Mutations in an antibody Fv modelled against a DUF2249 domain

The target is a DUF2249 domain-containing protein from Candidatus Thioglobus, and the sequence used may represent a single domain of it. The site combines a proline-rich loop, the face of the following helix and a nearby strand, with charged residues bordering its nonpolar surface.

Target sequence: MQEIDVRDFPPCEPLEISLKAAQALQGVERVKIIHKQIPYPLFEMLKTQGFKYTLEEKSANLFHVIISKG

Starting Fv: VH: EVKLQESGPGLVAPSQSLSITCTVSGFSLTSYLVNWVRQPPGKGLEWLGMIIGVRVTLYNSALKSRLSISKDNSKSQVFLKMNSLQTDDTARYYCARERIRGGKIKDYYWGQGTSVTVSS VL: DIELTQSPASLAVSLGQRATISCRASKSVLYGGINYMFWYQQKPGQPPKLLIYLANNRFSGVPDRFWGSGSGTDFTLNIHPVEEEDAATYYCQHGFGPPRTFGAGTKLEIK

Co-folded model of the target and the binder:
Amino acid sequence: MQEIDVRDFPPCEPLEISLKAAQALQGVERVKIIHKQIPYPLFEMLKTQGFKYTLEEKSANLFHVIISKG
Amino acid sequence: EVKLQESGPGLVAPSQSLSITCTVSGFSLTSYLVNWVRQPPGKGLEWLGMIIGVRVTLYNSALKSRLSISKDNSKSQVFLKMNSLQTDDTARYYCARERIRGGKIKDYYWGQGTSVTVSS
Amino acid sequence: DIELTQSPASLAVSLGQRATISCRASKSVLYGGINYMFWYQQKPGQPPKLLIYLANNRFSGVPDRFWGSGSGTDFTLNIHPVEEEDAATYYCQHGFGPPRTFGAGTKLEIK
Repeated sequence: MQEIDVRDFPPCEPLEISLKAAQALQGVERVKIIHKQIPYPLFEMLKTQGFKYTLEEKSANLFHVIISKG
Repeated sequence: EVKLQESGPGLVAPSQSLSITCTVSGFSLTSYLVNWVRQPPGKGLEWLGMIIGVRVTLYNSALKSRLSISKDNSKSQVFLKMNSLQTDDTARYYCARERIRGGKIKDYYWGQGTSVTVSS
Repeated sequence: DIELTQSPASLAVSLGQRATISCRASKSVLYGGINYMFWYQQKPGQPPKLLIYLANNRFSGVPDRFWGSGSGTDFTLNIHPVEEEDAATYYCQHGFGPPRTFGAGTKLEIK
């Protein structure tokens, strides 16, 4: 499973990177995106585009979003 | 020793495609992202795009319809392709690495660039 | 897109004096206490070299006579004392989302 850490990216790039990573999934692949904050706007866009996701809070500033095709 | 080396065609006719290879050594592509930047003769710098992870790319919106960036981690290479060249695409093309995660310190290392002239 | 305006377009400074270069962003590049602004030096025939990252941090190997300041939309690069080897073009760049825009550049000459 590919992991992409976006915690050090400036605003707007974490969302765009997360969406493009989801759109690049093939077959049964999953991708983990590591965020500094809960990416609330991402979840609505993932649902709208038919992706599945899980959110895991690892600590106060460490969140894992795992994305797969629906 | 960190090195990035661009390799391209030099001269390209209008309407044709450009392919440039950035070959890297002294570091692993898995730990860094790669930016592409160009500079027309006597002018400033223009960011073209970047690649992160296996297939995640972000592009300059003005050029995105003509650009493709990809990489091969096993060959330590990053590729830039640009379609439908025009004379104003004449520039020196650079690849530059950027650290994906590094706290306060950012690594920004540039290749020497490769000159591309678009002329008939 | 965030536009960066550098001033002056060029300057000539006597050896040993201070050079001050300004960069103004059309929107704030401050987020989470971090200013996403970078400064590069480019000498003729060479690629750009990073001098200052995140507004005020010197990159490895950059002498103390280079220093950056500013926040939000207004940033400066200072060189003091200016040495002959500092003759170059200086660019600011923001890292605040795509595209990662560069300023037009400031040419420094030693008079």

Residues are numbered sequentially along each chain, not by an antibody scheme, and Fv residues are labelled heavy or light. All structures and effects on binding come from a computational assessment of the interface, and none is measured.

In the starting model, heavy CDR-H1 and CDR-H2 meet target Phe9, and CDR-H2 extends along the helix around target Ile17. CDR-H3 makes polar contacts with target Asp5 and Asp8, while the light chain covers target Pro10, Pro11 and Glu13. Each variant is made from, and compared with, the best design so far, called the incumbent.

Variant 1. Light G95K, in CDR-L3, ranks higher and becomes the incumbent. The glycine only grazes target Pro10 and Glu13, whereas the lysine packs against Pro10, and light Gly97 gains a backbone-to-backbone hydrogen bond with target Pro11. The lysine forms no salt bridge with the target, so the benefit plausibly comes from its long aliphatic stem and a better-seated loop.

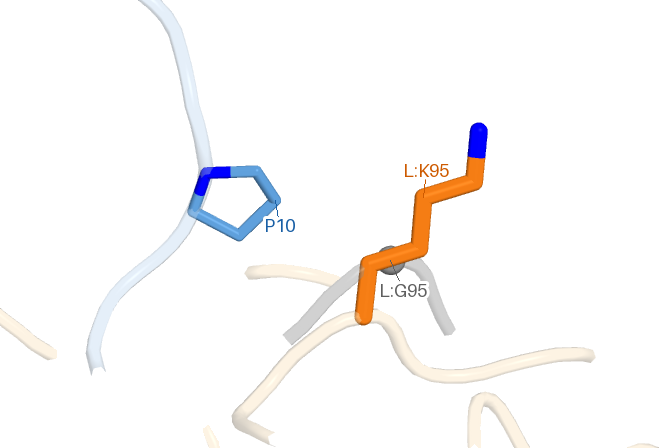
Light G95K is shown with target Pro10, with the old side chain in gray, the new one in orange and target residues in blue. Only one of the repeated predictions is pictured each time, with dashes for its possible hydrogen bonds; a bond that most other predictions lack is treated as absent in the text.

Variant 2. Heavy L33G, in CDR-H1, is strongly disfavored by the calculation and is discarded. The leucine rests against target Phe9, and with glycine the complex cannot be modelled reliably. Removing the side chain probably strips nonpolar cover from the aromatic ring and may also loosen the loop.

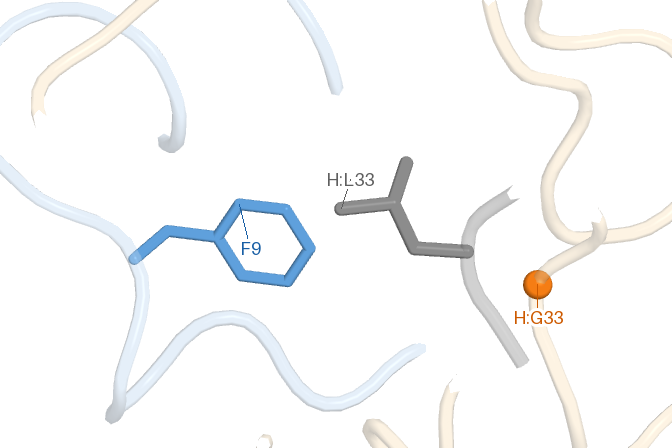
Heavy L33G is shown with target Phe9.

Variant 3. Heavy G103H, in CDR-H3, leaves predicted binding about the same, and the incumbent stands. The glycine backbone hydrogen-bonds to target Asp8, which the histidine merely brushes. Heavy Val56 also loses its packing against target Lys20. Neither interaction appears essential in this setting.

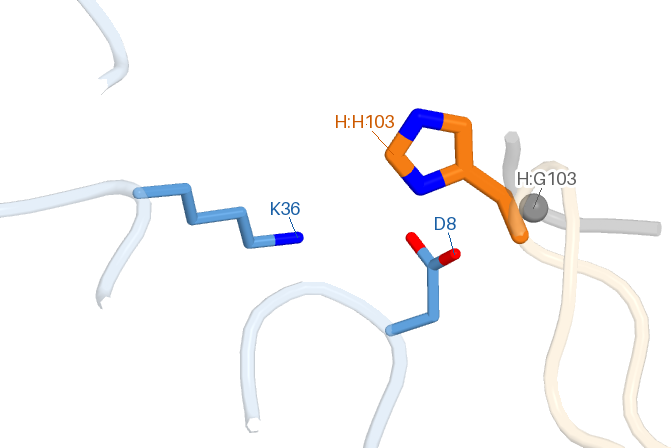
Heavy G103H is shown with target Asp8 and Lys36.

Variant 4. Light F96L and light P98S, both in CDR-L3, together rank far lower and are not kept. In the incumbent, light Phe96 lies against target Pro11 and light Pro98 against target Glu13. The variant has no dependable bound model. Losing an aromatic face and a backbone-restraining proline could disorganize the loop, but the two effects cannot be separated.

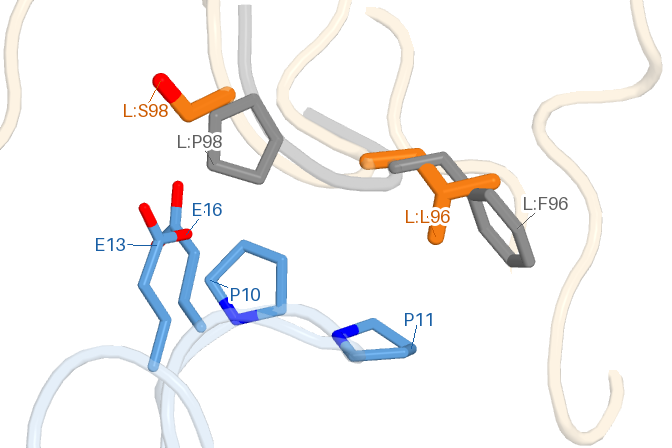
Light F96L and P98S are shown with target Pro10, Pro11, Glu13 and Glu16.

Variant 5. With light F96M and light P98Y, predicted binding is weaker, so the incumbent remains. The methionine still meets target Pro11, and the tyrosine adds a hydrogen bond to the packing at target Glu13. Heavy Ile52, Val54 and Arg55 gain contacts with target Ile4, Gln2 and Gln26, respectively. However, light Tyr36 and Lys95 lose their packing on target Pro11 and Pro10, and the hydrogen bond from light Gly97 disappears. This suggests that the gains do not repay a looser fit around the target's prolines.

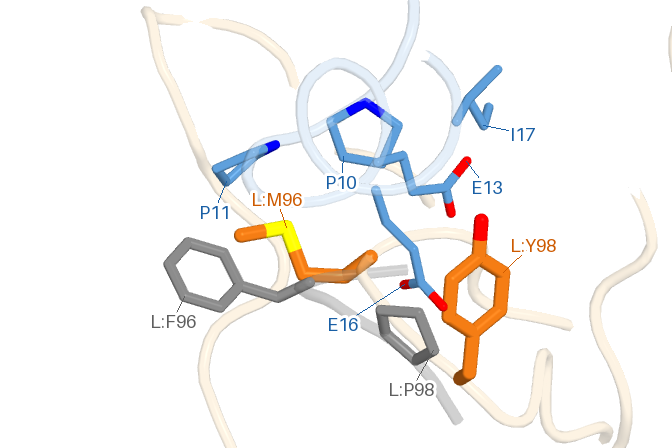
Light F96M and P98Y are shown with target Pro10, Pro11, Glu13, Glu16 and Ile17.

Variant 6. Light Y31S, in CDR-L1, is predicted to be harmless but offers no gain and is not adopted. The tyrosine packs against target Pro11, which the shorter serine scarcely reaches. Light Tyr36 and Phe96 also cover that proline, perhaps making this ring dispensable.

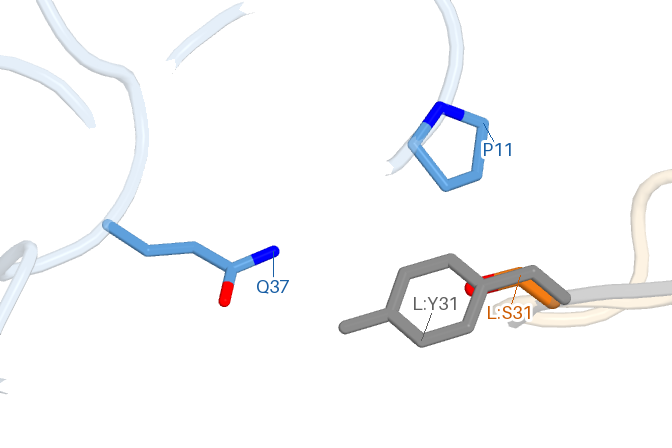
Light Y31S is shown with target Pro11 and Gln37.

Variant 7. Heavy R55W, in CDR-H2, ranks about level with the incumbent, which is retained. The arginine forms a salt bridge with target Glu29, packs against target Ala24 and hydrogen-bonds to its backbone. Tryptophan instead lies against target Gln2, Ala24 and Val31, while heavy Val56 loses its packing on target Lys20. Broader packing may offset the lost polar bonds, or the position may simply contribute little.

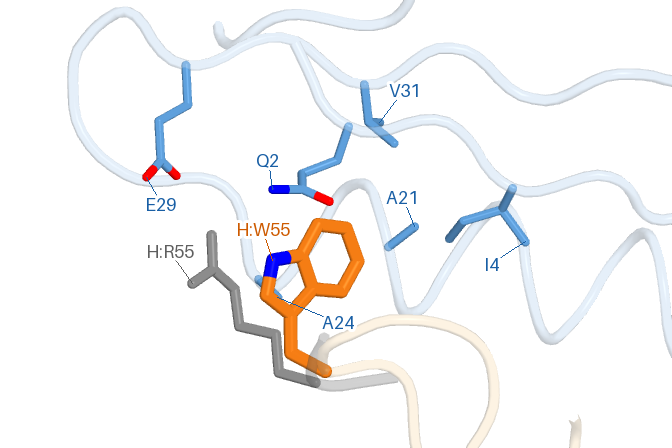
Heavy R55W is shown with target Gln2, Ile4, Ala21, Ala24, Glu29 and Val31.

Variant 8. The combination of heavy I52V in CDR-H2 and light F96Y in CDR-L3 is favored by the calculation, and both mutations are carried forward. Valine, one carbon smaller, keeps the isoleucine's contacts with target Phe9 and Ile17. Tyrosine adds a hydroxyl and keeps an aromatic ring against target Pro11. These unchanged contacts do not explain the gain, and neither mutation can be credited alone.

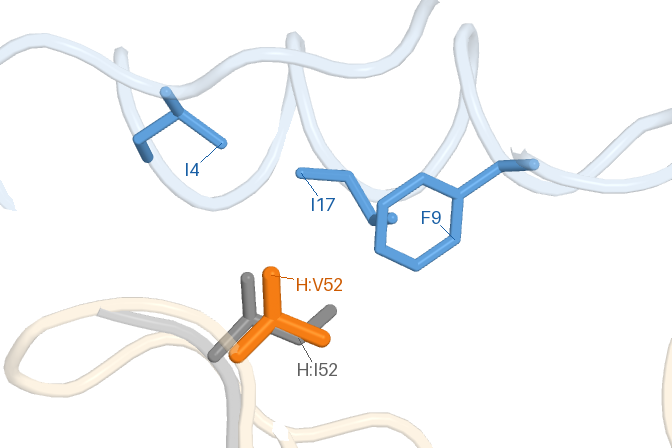
Heavy I52V is shown with target Ile4, Phe9 and Ile17.

Variant 9. Light G32D, in CDR-L1, is expected neither to help nor to hurt and is left out. Neither residue makes a persistent contact with the target, although neighboring light Tyr31 gains a hydrogen bond to target Gln37. Such a peripheral bond may be worth little because water can satisfy the same groups.

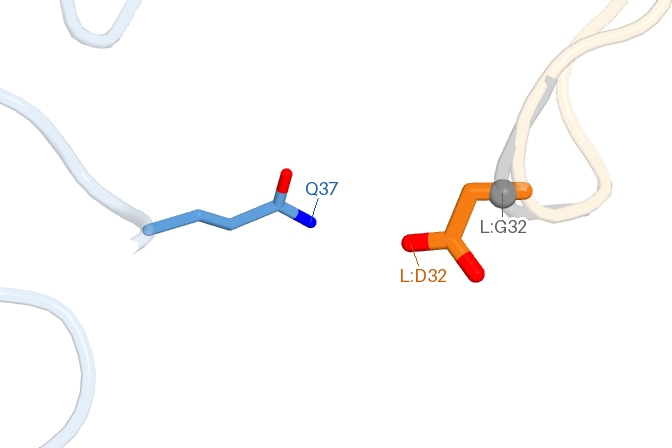
Light G32D is shown with target Gln37.

Variant 10. For heavy V54H, in CDR-H2, predicted binding is essentially unchanged, and valine stays. Both side chains pack against target Gln2. This contact near the target's N-terminus seems to accept a small branched group or a polar ring equally well.

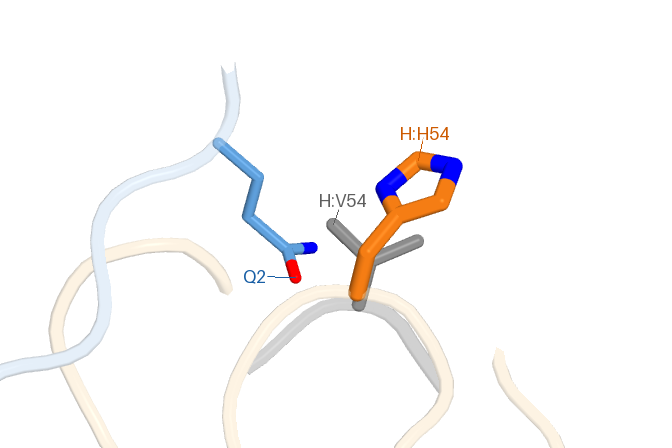
Heavy V54H is shown with target Gln2.

Variant 11. Heavy V56P in CDR-H2, paired with light G97N in CDR-L3, is predicted to be very harmful, and both are dropped. Heavy Val56 sits against target Ile17, Lys20 and Ala21 on the helix, and light Gly97 bonds to the backbone of target Pro11. The variant cannot be placed on the target with confidence. Proline may distort the heavy loop, and asparagine may resist a conformation open to glycine, so either or both could be responsible.

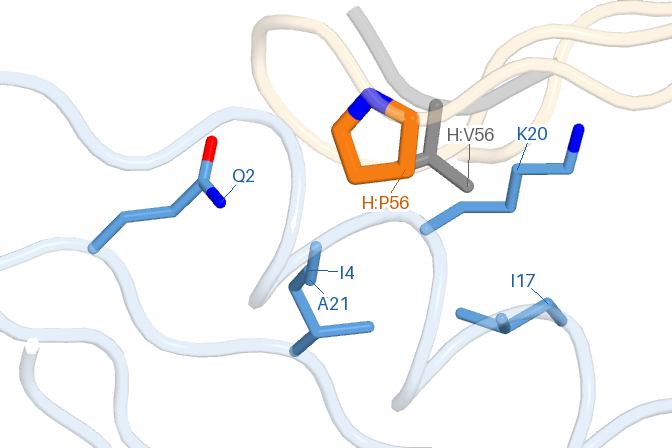
Heavy V56P is shown with target Gln2, Ile4, Ile17, Lys20 and Ala21.

Variant 12. Heavy R55E and heavy T57V, both in CDR-H2, make little difference to the ranking and are not adopted. Glutamate gives up the arginine's interactions with target Ala24 and Glu29 and only skims target Gln2. At heavy position 57, a backbone hydrogen bond to target Lys20 gives way to a marginal contact. Tolerance of a charge reversal, alongside variant 7, suggests that the Glu29 salt bridge adds little.

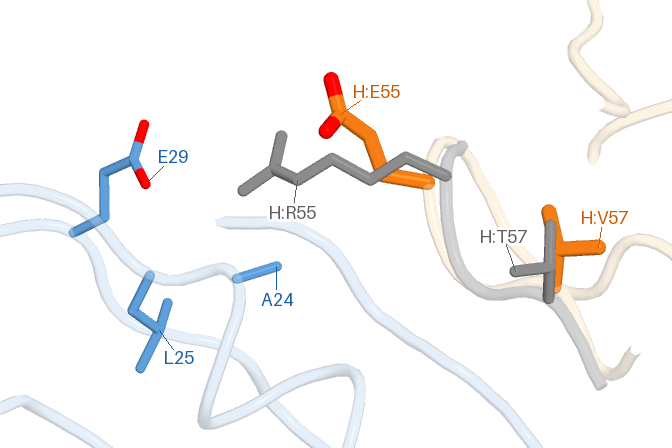
Heavy R55E and T57V are shown with target Ala24, Leu25 and Glu29.

Variant 13. Heavy L58S, in CDR-H2, makes predicted binding much weaker, and leucine is retained. The leucine lies across target Glu16 and Ile17, whereas the serine variant yields no trustworthy arrangement of the complex. A short polar side chain presumably cannot cover the isoleucine and the aliphatic part of the glutamate.

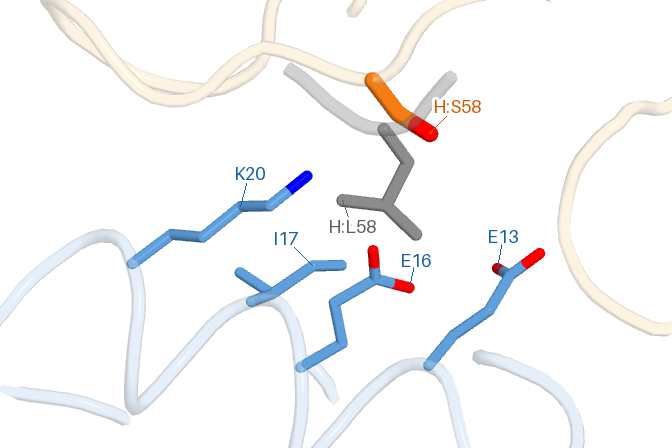
Heavy L58S is shown with target Glu13, Glu16, Ile17 and Lys20.

Variant 14. Heavy G53A, in CDR-H2, ranks far higher and becomes the incumbent. Glycine has no lasting target contact, but alanine packs against target Ile4 on the strand. Heavy Val56 now reaches Ile4 as well, while heavy Arg55 stops packing on target Ala24. The added methyl group probably fills a small nonpolar gap, and it may also steady the loop by restricting its backbone.

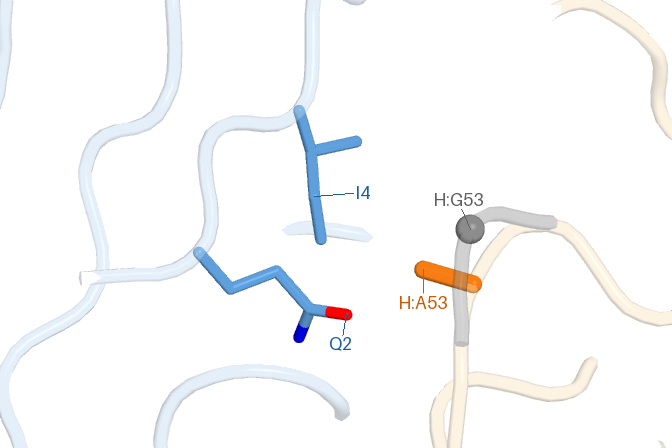
Heavy G53A is shown with target Gln2 and Ile4.

Variant 15. Light R100G, in CDR-L3, is expected to hurt considerably and is rejected. The arginine forms a salt bridge with target Glu13, and glycine offers no stable contact in its place. The hydrogen bond between light Gly97 and target Pro11 is also lost, as is the packing of heavy Val56 on target Ile4. Losses in both chains suggest that this arginine helps position the whole Fv as well as pairing a charge.

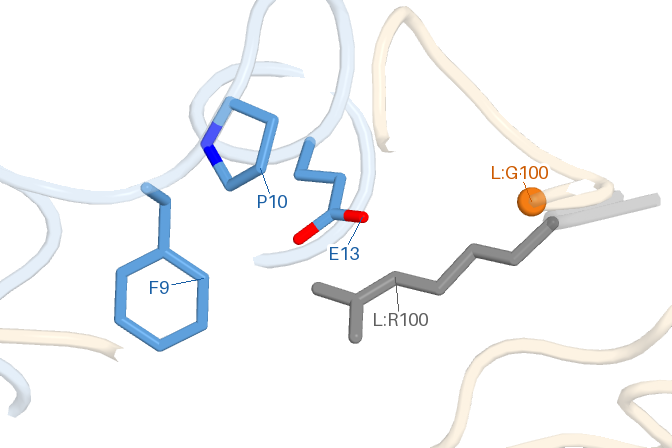
Light R100G is shown with target Phe9, Pro10 and Glu13.

Variant 16. Heavy L58A in CDR-H2 and heavy I100F in CDR-H3 are together strongly disfavored, so the incumbent stands. The leucine spans target Glu13, Glu16 and Ile17, whereas alanine makes only a glancing contact with target Lys20. At heavy position 100, packing moves from target Phe9 to Asp8. Heavy Met50 also leaves Phe9, and light Lys95 and Gly97 lose their interactions with the target prolines. New contacts from heavy Arg55 to target Gln26 and heavy Thr57 to target Lys20 do not compensate. Variant 13 makes the missing leucine a likely cause, although the bulkier phenylalanine may contribute.

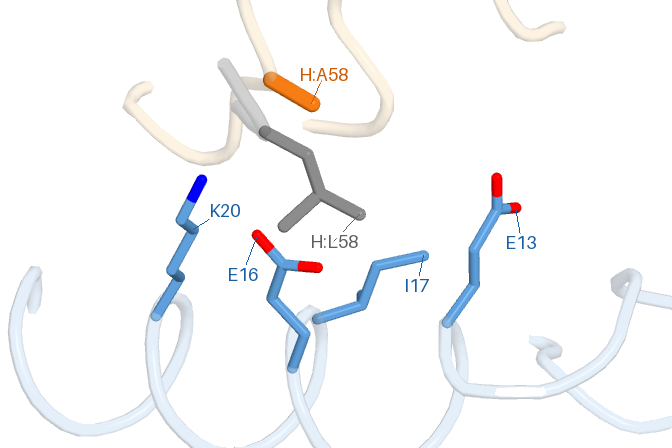
Heavy L58A is shown with target Glu13, Glu16, Ile17 and Lys20.

Variant 17. Heavy L33I, in CDR-H1, is predicted to be neutral and is not carried forward. Isoleucine packs against target Phe9 just as leucine does. Taken with variant 2, this suggests that the position needs nonpolar bulk but tolerates different branching.

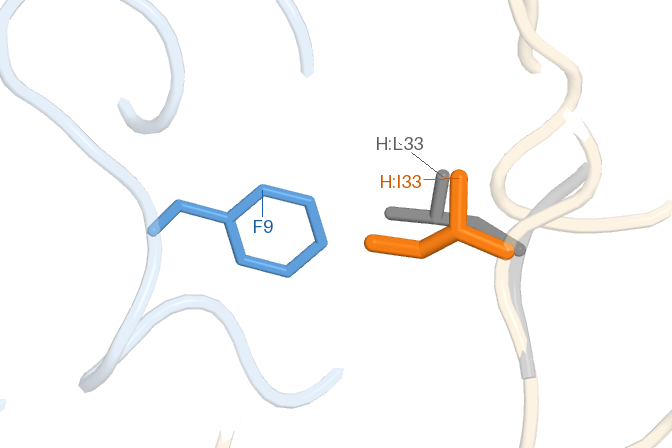
Heavy L33I is shown with target Phe9.

The best design overall is variant 14, which carries heavy I52V and G53A with light G95K and F96Y. Its predicted binding is much stronger than that of the starting Fv, and its interface is modelled with confidence.

Final Fv: VH: EVKLQESGPGLVAPSQSLSITCTVSGFSLTSYLVNWVRQPPGKGLEWLGMIVAVRVTLYNSALKSRLSISKDNSKSQVFLKMNSLQTDDTARYYCARERIRGGKIKDYYWGQGTSVTVSS VL: DIELTQSPASLAVSLGQRATISCRASKSVLYGGINYMFWYQQKPGQPPKLLIYLANNRFSGVPDRFWGSGSGTDFTLNIHPVEEEDAATYYCQHKYGPPRTFGAGTKLEIK

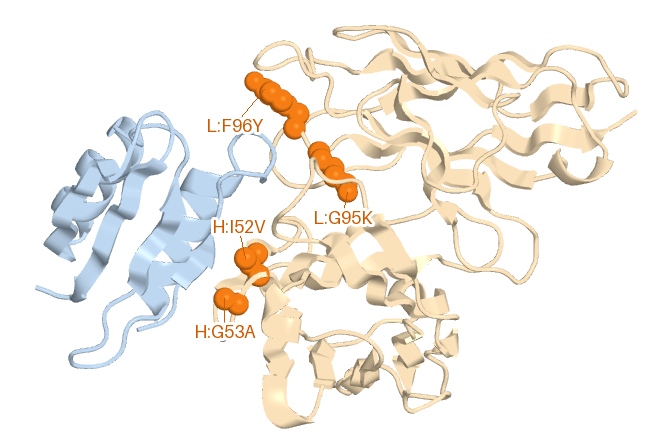
The final complex is shown with the target in pale blue, the Fv in pale orange and the side chains that differ from the start as orange spheres.

The predictions favor close aliphatic packing over target Ile4, Phe9 and Ile17. This means leucine or isoleucine at heavy 33, alanine rather than glycine at heavy 53, and leucine at heavy 58, with heavy Met50, Val52, Val56 and Ile100 completing the surface. Around target Pro10 and Pro11, they favor light Lys95 and a CDR-L3 that preserves the backbone hydrogen bond from light Gly97. An aromatic ring at light 96 and proline at light 98 fit this picture, although both positions are varied only in paired mutations. Light Arg100, opposite target Glu13, is the charge pairing best supported by the calculation.

Heavy 54, 55, 57 and 103 and light 31 and 32 tolerate the substitutions tried, with no predicted gain. The predictions argue against truncating heavy Leu33, heavy Leu58 or light Arg100 and, less certainly, against adding proline at heavy 56 or replacing light Gly97 or Pro98. Above all, they favor keeping the central nonpolar packing and the fit around the target's prolines over gaining contacts at the rim.